# Mutational analysis of an antibody Fv designed against lambda head decoration protein D

The target is bacteriophage lambda head decoration protein D, here a sequence from Vibrio that may represent a single domain. The site is made mostly of loops, bordered by short stretches of strand and helix.

Target sequence: MSIFSKRTEFKLASVVATNKLNQTRNIGIKSGVTGLKRGLVVIIKSTGIEPWDGTAAGKLAITIQALQEGHTSIPCLVTGGYLATQVSVGDAPINEAQKLALMASILFEGQ

Starting Fv: VH: EVQLVQSGAEVKKPGESLKISCKGSGYTYTALYMHWVRQAPGQRLEWMGSIFVYTGKPAYNQKFKDRFVFSLDTSVSTAYLQISSLKAEDTAVYYCARFRAFEDSYWGQGTTVTVSS VL: DIQMTQSPSSVSASVGDRVTITCSASQGIDNVVNWYQQKPGKAPKLLIYHTSNLESGVPSRFSGSGSGTDFTLTISSLQPEDFATYYCQYIYGNFRTFGGGTKLEIK

Computed backbone of the complex, before any changes:
């Protein structure tokens, strides 16, 4: 279950584009939060991460794996490049306005 | 199996109100919104709006911002659509749905509402 | 604000025919279109997501394509069970817009 497994990391980071600014961090999940799937844009609050509603201001990140049973933290891309075809906001693919909002968090579309 | 089970058919008179329930069960994935979709007899599907299940914050299609209220009771995994001051034009099947960005959606069976004198 | 124009509104075809249904958005801010099949008295069923991806369990005779504002659903060899109404769905954030529907009648 190591987050450093090359095979697991490759599968779990399928939303990450190649970029020198890429940084991932395990981040604590806000109490009561569910629905954390891979490639979901989340907002980081002092109480932990929660799904981003597409409009709230704050530091954004992208989950790089689904929440596993029993875990209270989840690995997220906190800076760097993401593959837009693999990223969702709520229950929709990320849109152009949301991509612009992610740039304030040093998250940018890659290939 | 994920299921959305809606409350039964309603027959109402103009001016009355009603509240449709949509209970979720069997979830293995979460959808972050509950959506409401209306279909009048023989007509197209109309998206009415959604409610963010984490915060309870609704968003309405402009057409449905009046007389229609979305709400949640998370303790029983249930979403509600309330319609006040019913009109004959509210006659339709009302669906709750959970959409997913890259995969299948889940739909309730529909609640038939008939508004007539 | 965004309108989806779906055509034709109805089509009558024979088993084995190739059928093409189109959807045009009034403006293309995002190019995410889903296609649904709805049979009488039933909730809609997803066929195609994100323009061209076939949903699990959907027969390969269904396909989707498109870019910009123009999107199509194609049934390559019509089967009797394909009698239904078909809807495109445009996605923008948490908002959804359905096309007017295409009623497919089997001769």
């Amino acid at each position: 279950m190591s987050i450093f497994s090359k095979r697991t990391e490759f599968k779990l980071a399928s939303v990450v584009a190649t970029n020198k600014l890429n940084q991932t961090r395990n981040i604590g999940i806000k109490s009561g939060v569910t629905g954390l799937k891979r490639g979901l844009v989340v907002i980081i609050k002092s109480t932990g991460i929660e799904p981003w509603d597409g409009t709230a201001a704050g530091k954004l990140a992208i989950t790089i794996q689904a929440l596993q049973e029993g875990h209270t933290s989840i690995p997220c891309l906190v800076t760097g490049g993401y593959l837009a075809t693999q990223v969702s906001v709520g229950d929709a693919p990320i849109n152009e306005a949301q991509k612009l909002a992610l740039m304030a968090s040093i998250l940018f579309e890659g290939q | 199996e994920v299921q959305l089970v809606q409350s039964g058919a309603e027959v109402k008179k103009p001016g009355e109100s009603l509240k449709i329930s949509c209970k979720g069960s069997g979830y293995t994935y979460t959808a972050l919104y509950m959506h409401w979709v209306r279909q009048a007899p023989g007509q197209r599907l109309e998206w009415m709006g959604s409610i963010f299940v984490y915060t309870g914050k609704p968003a309405y299609n402009q057409k449905f911002k009046d007389r229609f209220v979305f709400s949640l009771d998370t303790s029983v995994s249930t979403a509600y659509l309330q319609i006040s001051s019913l009109k004959a034009e509210d006659t339709a099947v009302y669906y709750c749905a959970r959409f997913r960005a890259f995969e299948d959606s889940y739909w309730g069976q529909g609640t038939t509402v008939t508004v007539s004198s | 604000d965004i309108q989806m124009t779906q055509s034709p509104s109805s089509v009558s075809a024979s088993v084995g025919d190739r059928v093409t249904i189109t959807c045009s958005a009034s403006q293309g801010i995002d190019n995410v279109v889903n296609w649904y099949q709805q049979k009488p008295g039933k909730a809609p069923k997803l066929l195609i997501y994100h323009t061209s991806n076939l949903e699990s369990g959907v027969p390969s005779r269904f396909s989707g394509s498109g870019s910009g504002t123009d999107f199509t659903l194609t049934i390559s060899s019509l089967q009797p069970e394909d009698f239904a109404t078909y809807y495109c769905q445009y996605i923008y954030g948490n908002f959804r817009t359905f096309g007017g529907g295409t009623k497919l009648e089997i001769k």

All structures and effects on binding come from computation, and none has been confirmed by experiment. Numbering is sequential along each chain and follows no antibody scheme. Binder residues are labelled heavy or light, and unlabelled residues belong to the target. Each step is compared with the parent, the best design up to that point.

In the starting model, heavy His35, heavy Ala101 and light Arg96 converge on Asp91. Heavy Leu32 lies against Leu40, Pro51 and Gly90, while heavy Phe102 covers Thr85, Gln86, Val87 and Pro93.

## Step 1

Heavy T30R, heavy Y54L and light Y92W are together predicted to be strongly affinity-reducing. In the parent, heavy Thr30 (CDR-H1) grazes Gly35, heavy Tyr54 (CDR-H2) rests on Val33, and light Tyr92 (CDR-L3) just reaches Asn95. The variant has no reliable pose, so added bulk and the loss of an aromatic ring remain only possible causes. The starting design stays the parent.

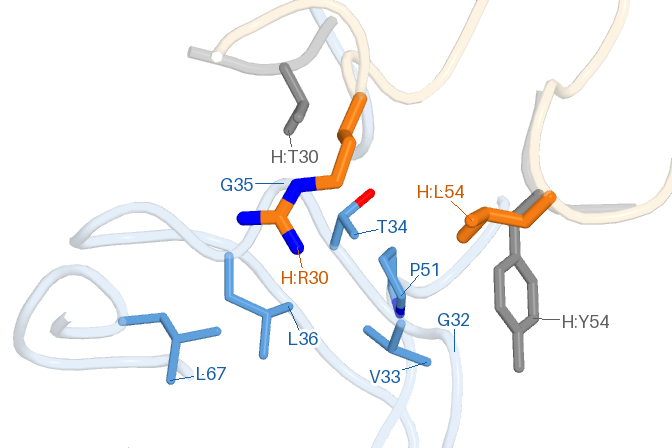
Heavy Y54L and T30R laid onto the parent's pose near Val33, Thr34 and Gly35, with old side chains gray, new ones orange and target residues blue. In every panel, a dashed line is a polar contact in that particular model; only those that persist from model to model count as bonds in the text.

## Step 2

The sequence containing heavy Y33K, F99R and A101I is predicted to bind much more loosely. In CDR-H1, heavy Tyr33 hydrogen-bonds to the Asp53 backbone and contacts Gly90 and Asp91. In CDR-H3, heavy Phe99 skims Asp91 and heavy Ala101 pairs with its backbone. Positive charges might seem suited to an aspartate, but the variant cannot be placed with confidence, perhaps because three substitutions disrupt an already crowded spot. None is kept.

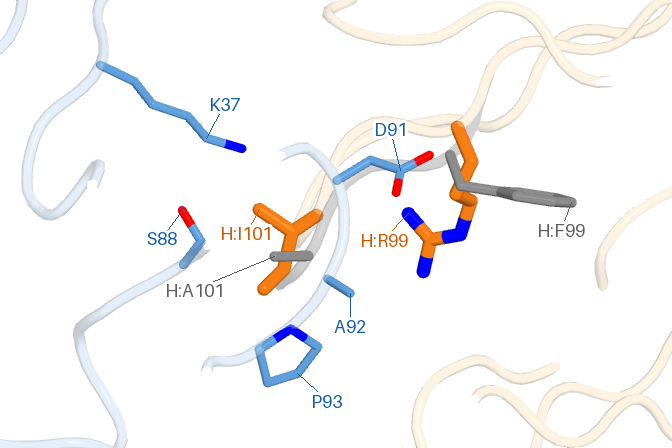
Heavy A101I and F99R near Asp91, Ala92 and Pro93.

## Step 3

As a result of heavy Y29S, heavy Y33N and light I91V, predicted affinity increases. Heavy Asn33 gives up the tyrosine's bond to Asp53 and engages Asp91 through both backbone and side chain, as befits a short amide donor beside a carboxylate. Heavy Ser29 (CDR-H1) begins to brush Thr34 and Gly35, and light Val91 (CDR-L3) sits more closely on Ala92 than isoleucine does.

Light Asp30 (CDR-L1) loses its hold on Asn95 and Glu96, which also ends a close approach between like charges. The bonds to Asp91 are a plausible source of the gain, although no mutation is tested alone. All three are carried forward.

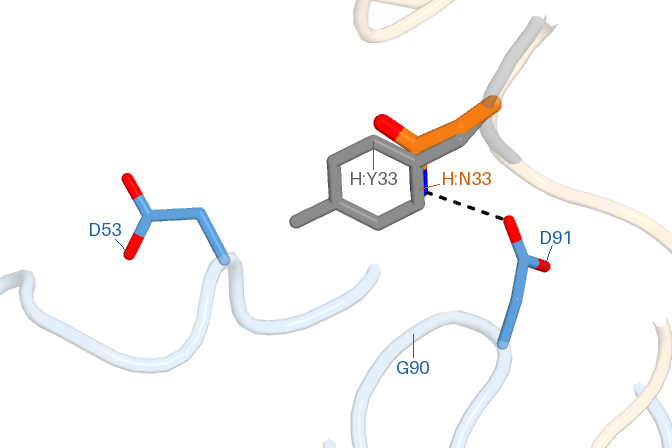
Heavy Y33N with Asp53, Gly90 and Asp91.

## Step 4

Relative to the parent, heavy F102L with light Y92T and G93S makes the Fv a poorer predicted binder. At the CDR-H3 position, leucine retains only Gln86 from the patch that phenylalanine covers. In CDR-L3, light Thr92 loses the tyrosine's contact with Asn95, although light Ser93 hydrogen-bonds to that residue. The pose shifts, and heavy Thr30 gains bonds to Thr34 while heavy Leu32 leaves its patch. The new bonds apparently do not repay the lost packing, and the parent stands.

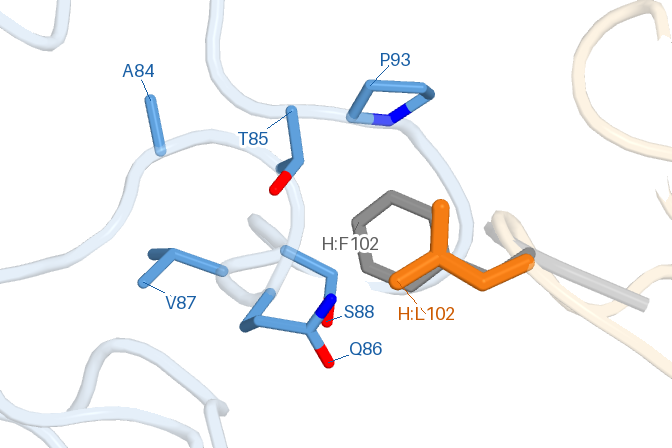
Heavy F102L beside Thr85, Gln86, Val87 and Pro93.

## Step 5

With heavy A31G and light V32Y, affinity probably sinks below the parent's in the model. Heavy position 31 (CDR-H1) only grazes Asp91 with either residue, and light position 32 (CDR-L1) lies on Pro93 as valine or tyrosine. These contacts do not explain the decline. Neither mutation is kept.

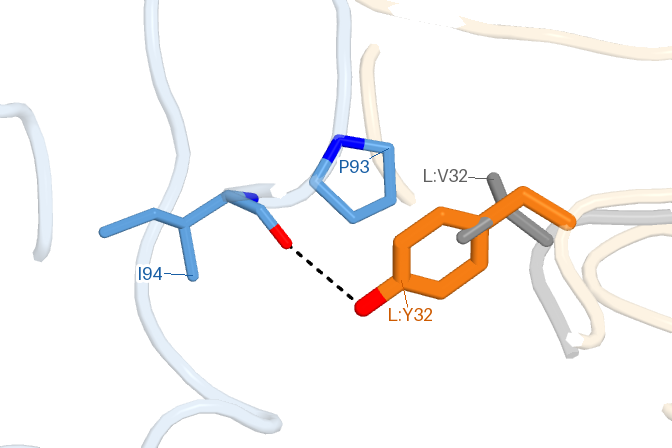
Light V32Y next to Pro93 and Ile94.

## Step 6

The combination of heavy T30D, heavy A101Y and light V32A is predicted to be strongly affinity-reducing. Heavy Asp30 contacts Lys37 without forming a salt bridge, and light Ala32 largely lets go of Pro93. Heavy Tyr101 still meets Ala92 and Pro93 but lacks the alanine's backbone hydrogen bond to Asp91. A bulky ring may prevent the two main chains from approaching closely. The parent is retained.

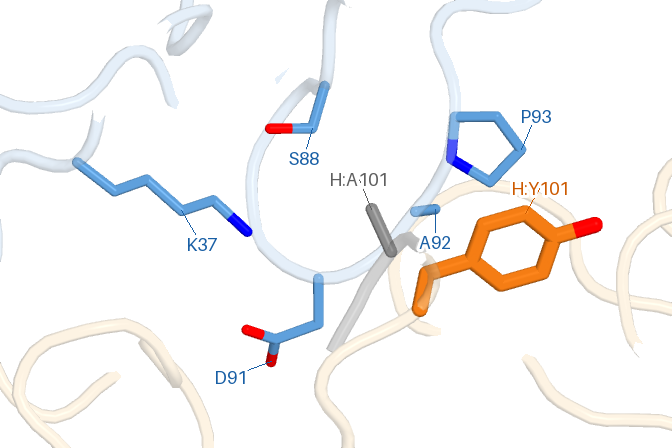
Heavy A101Y alongside Asp91, Ala92 and Pro93.

## Step 7

The sequence containing heavy L32R, light D30L and light Y92F is expected to bind far more loosely, and is discarded. In the parent, heavy Leu32 (CDR-H1) contacts Leu40, Pro51 and Gly90, and its backbone bonds to Asp91. Light Tyr92 rests on Asn95, which light Asp30 scarcely reaches. No dependable complex emerges for the variant. A long, charged arginine may fit poorly against a nonpolar patch close to Lys37.

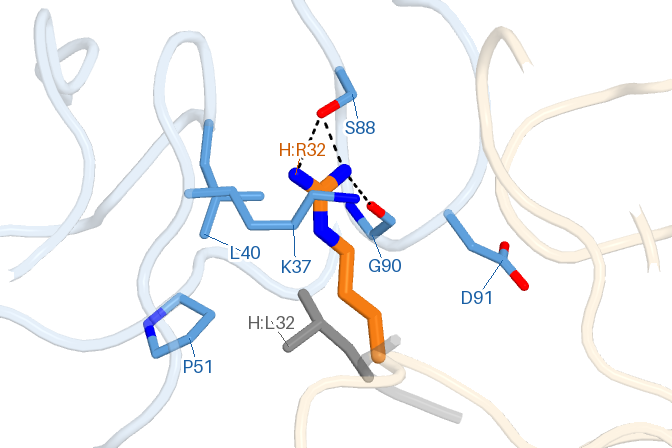
Heavy L32R near Lys37, Leu40, Pro51 and Gly90.

## Step 8

With heavy T30S, F99Y and F102V, predicted affinity decreases sharply. Heavy Ser30 contacts Lys37, and heavy Tyr99 remains as marginal to Asp91 as phenylalanine. Heavy Val102 makes no lasting contact, and light Arg96 (CDR-L3) loses its bond to the Asp91 backbone. Together with step 4, this suggests that smaller aliphatic side chains cannot span the surface covered by heavy Phe102. The parent is unchanged.

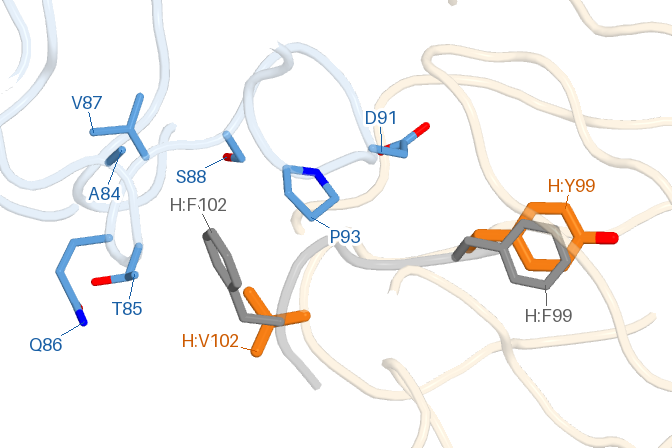
Heavy F102V and F99Y with Thr85, Gln86, Val87, Asp91 and Pro93.

## Step 9

Heavy Y54L with light D30N and G93V makes the Fv a poorer predicted binder than the parent. Heavy Tyr54 contacts Val33 and Pro51 and hydrogen-bonds to the Thr34 backbone, whereas leucine merely lies against Thr34. The pose moves: light Asn30 meets Asn95, light Val93 reaches Asp53 and Val89, and heavy Leu32 trades Pro51 for Lys37. Light Asn94 also bonds to the Asp91 backbone, but these gains seem not to offset what is lost. The variant is set aside.

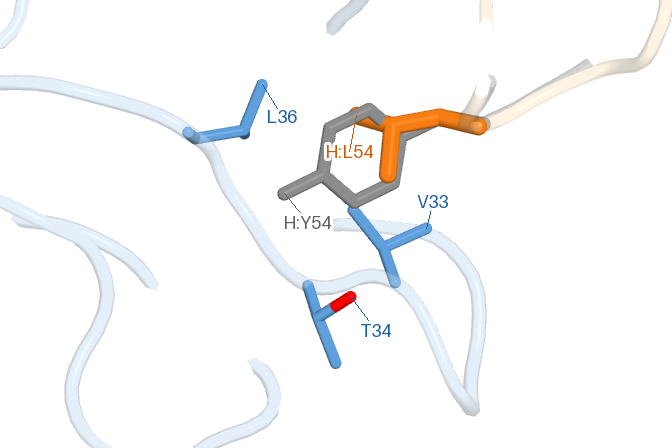
Heavy Y54L near Val33, Thr34 and Leu36, with the parent laid onto the variant's pose.

## Step 10

The affinity of the heavy A31R and F99W variant is predicted to fall far below the parent's. Both original residues lie at the fringe of Asp91, and both replacements are larger. No trustworthy pose is obtained. Crowding of the Asp91 hydrogen-bond network is one possible reason, since slight contact need not mean spare room. Neither mutation is kept.

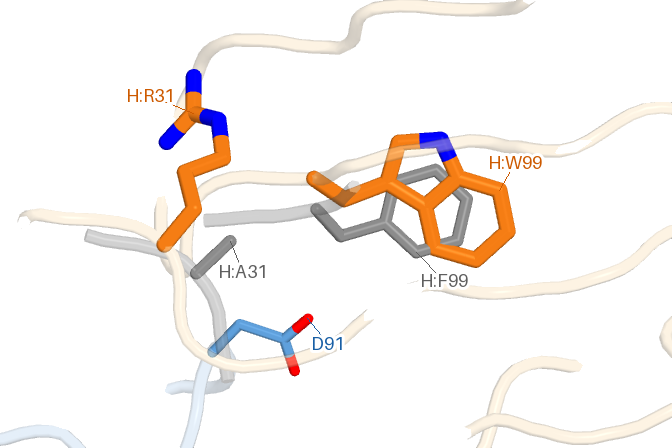
Heavy A31R and F99W near Asp91.

## Step 11

Heavy Y54T, light Y92R and light G93A are jointly predicted to be affinity-reducing. Heavy Thr54 contacts Glu50 in place of Val33, Thr34 and Pro51. Light Arg92 fails to hold Asn95, while light Ala93 remains as peripheral as glycine. As in steps 4 and 9, removing aromatic surface may be the cost. The parent stands.

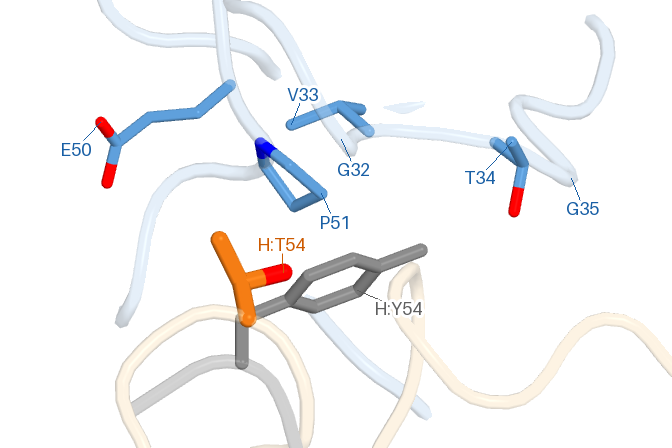
Heavy Y54T among Val33, Thr34, Glu50 and Pro51.

## Step 12

The sequence containing heavy F52W and light V91G is predicted to bind much more loosely. In the parent, heavy Phe52 (CDR-H2) lies on Pro51 and light Val91 on Ala92. The variant's position is uncertain, so an oversized indole cannot be distinguished from a gap left by glycine as the cause. Both mutations are dropped.

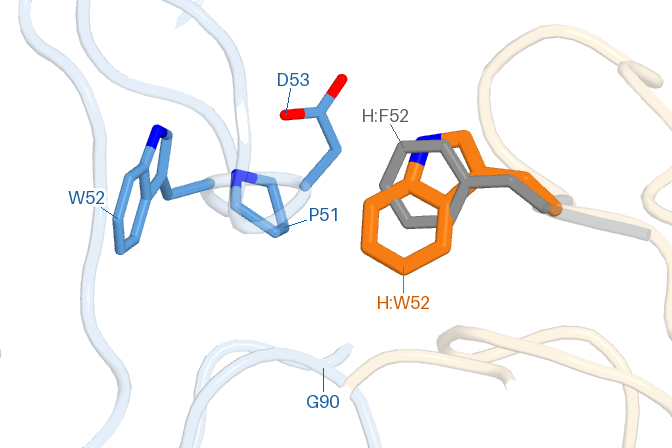
Heavy F52W beside Pro51, Trp52 and Asp53.

## Step 13

As a result of heavy L32Y, heavy R100E and light V32Y, predicted affinity decreases greatly. The mutations enlarge the side chains facing Leu40 and Pro93, and reverse the charge of heavy Arg100 (CDR-H3), which only skims Asp91. No credible pose results. As in step 7, extra bulk at heavy position 32 is a candidate explanation. The parent is retained.

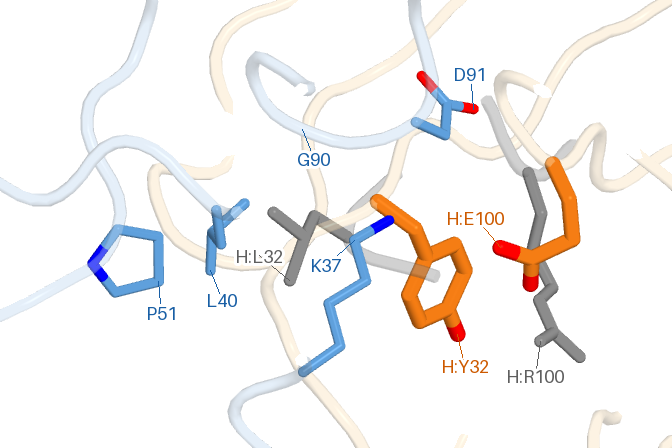
Heavy L32Y and R100E near Lys37, Leu40, Pro51 and Asp91.

## Step 14

Relative to the parent, heavy T30P and F99L make the Fv a poorer predicted binder. Heavy Pro30 settles against Gly35, and heavy Leu99 stays marginal to Asp91. Heavy Leu32 and heavy Arg100 move against Asp91, bringing the arginine near the like charge of Lys37. Heavy His35 (CDR-H1) and light Arg96 lose hydrogen bonds to Asp91, and light Val91 leaves Ala92. Erosion of this polar network probably contributes, and the variant is not kept.

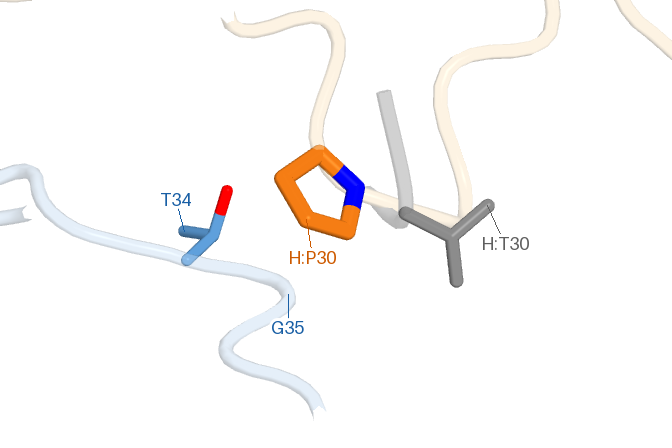
Heavy T30P next to Thr34 and Gly35.

## Step 15

With heavy L32G and light V32Y, affinity probably rises far above the parent's in the model. Glycine gives up the leucine's contacts with Leu40 and Pro51 and only brushes Gly90 and Asp91, while light Tyr32 keeps the contact with Pro93. The pose shifts so that heavy Thr28, Ser29 and Thr30 all hydrogen-bond to Thr34, as heavy Tyr54 releases it.

Removing the side chain may let CDR-H1 lie along the target loop, which would fit the declines seen with arginine and tyrosine here. Light V32Y also appears in the weaker variants of steps 5 and 13, so it does not ensure a gain, and its share is unresolved. Both mutations enter the new parent.

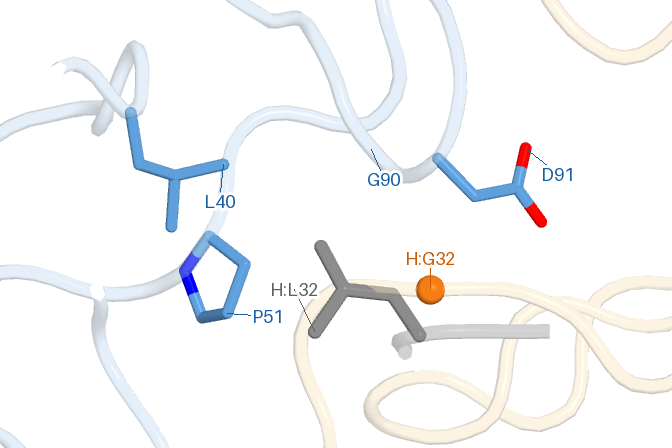
Heavy L32G with Leu40, Pro51, Gly90 and Asp91.

## Step 16

The CDR-H3 mutations heavy R100E, E103G and D104H are together predicted to be affinity-enhancing. Heavy Arg100 sits near Lys37, and glutamate converts this like-charge pair into a salt bridge. Heavy positions 103 and 104 have no lasting target contact before or after. Light Tyr32 adds packing and a hydrogen bond to the backbone at Ile94, and light His50 (CDR-L2) reaches Pro93, while heavy Ser29 loses its bond to Thr34.

The salt bridge is the most direct explanation, although step 13, with different accompanying mutations, suggests that its value depends on context. All three are carried forward.

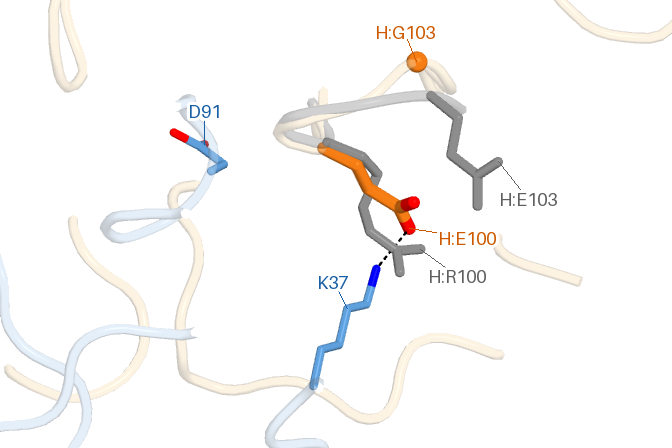
Heavy R100E and E103G, shown with Lys37 and Asp91.

## Step 17

The sequence containing heavy S29Y, heavy T30V and light Y92R is predicted to bind more loosely. Heavy Tyr29 contacts Gly35 and Lys37 but lacks the serine's bond to the Gly35 backbone. Heavy Val30 resembles threonine in shape but has no hydroxyl, and both the side-chain and backbone bonds to Thr34 disappear. Light Arg92 scarcely reaches Asn95, and heavy Phe52 and Tyr54 lose contacts as well. Small hydroxyl residues appear better suited to this stretch of exposed backbone, and the parent stands.

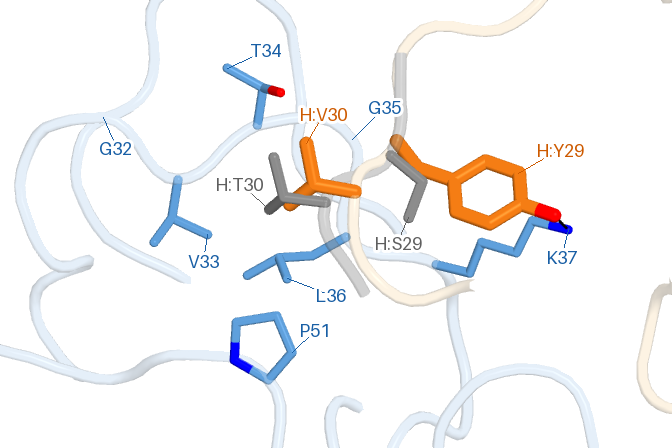
Heavy T30V and S29Y along Thr34, Gly35 and Lys37.

## Final design

The best design is that of step 16, with a confidently modelled interface and much stronger predicted binding than the start. It carries heavy Y29S, L32G, Y33N, R100E, E103G and D104H, with light V32Y and I91V.

Final Fv: VH: EVQLVQSGAEVKKPGESLKISCKGSGYTSTAGNMHWVRQAPGQRLEWMGSIFVYTGKPAYNQKFKDRFVFSLDTSVSTAYLQISSLKAEDTAVYYCARFEAFGHSYWGQGTTVTVSS VL: DIQMTQSPSSVSASVGDRVTITCSASQGIDNYVNWYQQKPGKAPKLLIYHTSNLESGVPSRFSGSGSGTDFTLTISSLQPEDFATYYCQYVYGNFRTFGGGTKLEIK

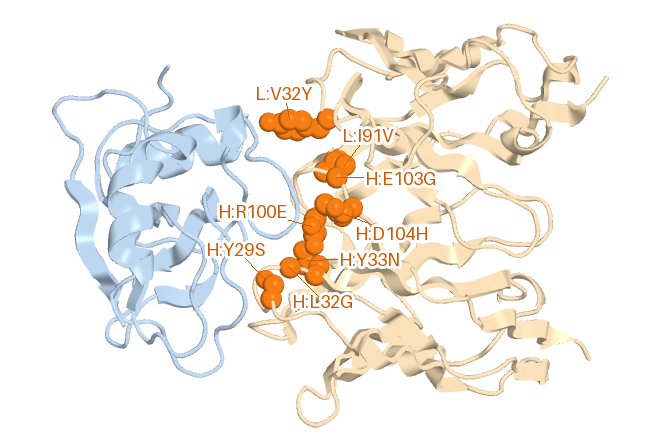
The final complex, with the target pale blue, the binder pale orange and side chains that differ from the start shown as orange spheres.

## What the target wants from a binder

The predictions favor a polar cluster around Asp91, comprising hydrogen bonds from heavy Asn33 and His35, a salt bridge from light Arg96, and backbone pairing with a small heavy Ala101. Along Thr34 and Gly35, they favor close backbone contact from heavy Thr28, Ser29 and Thr30. This accompanies glycine at heavy position 32, with heavy Ala31 covering Leu40 and Pro51. In that pose, Lys37 is best met by an acidic residue at heavy position 100.

Aromatic side chains supply most of the surrounding packing: heavy Phe52 and Tyr54 around Pro51, heavy Phe102 over Thr85 to Val87, light Tyr32 and His50 at Pro93, and light Tyr92 at Asn95. The predictions disfavor larger residues at heavy positions 31, 32 and 101, loss of the rings at heavy positions 54 and 102, and substitutions that disturb the bonds to Asp91. Because every step combines mutations, these preferences for individual positions remain inferences.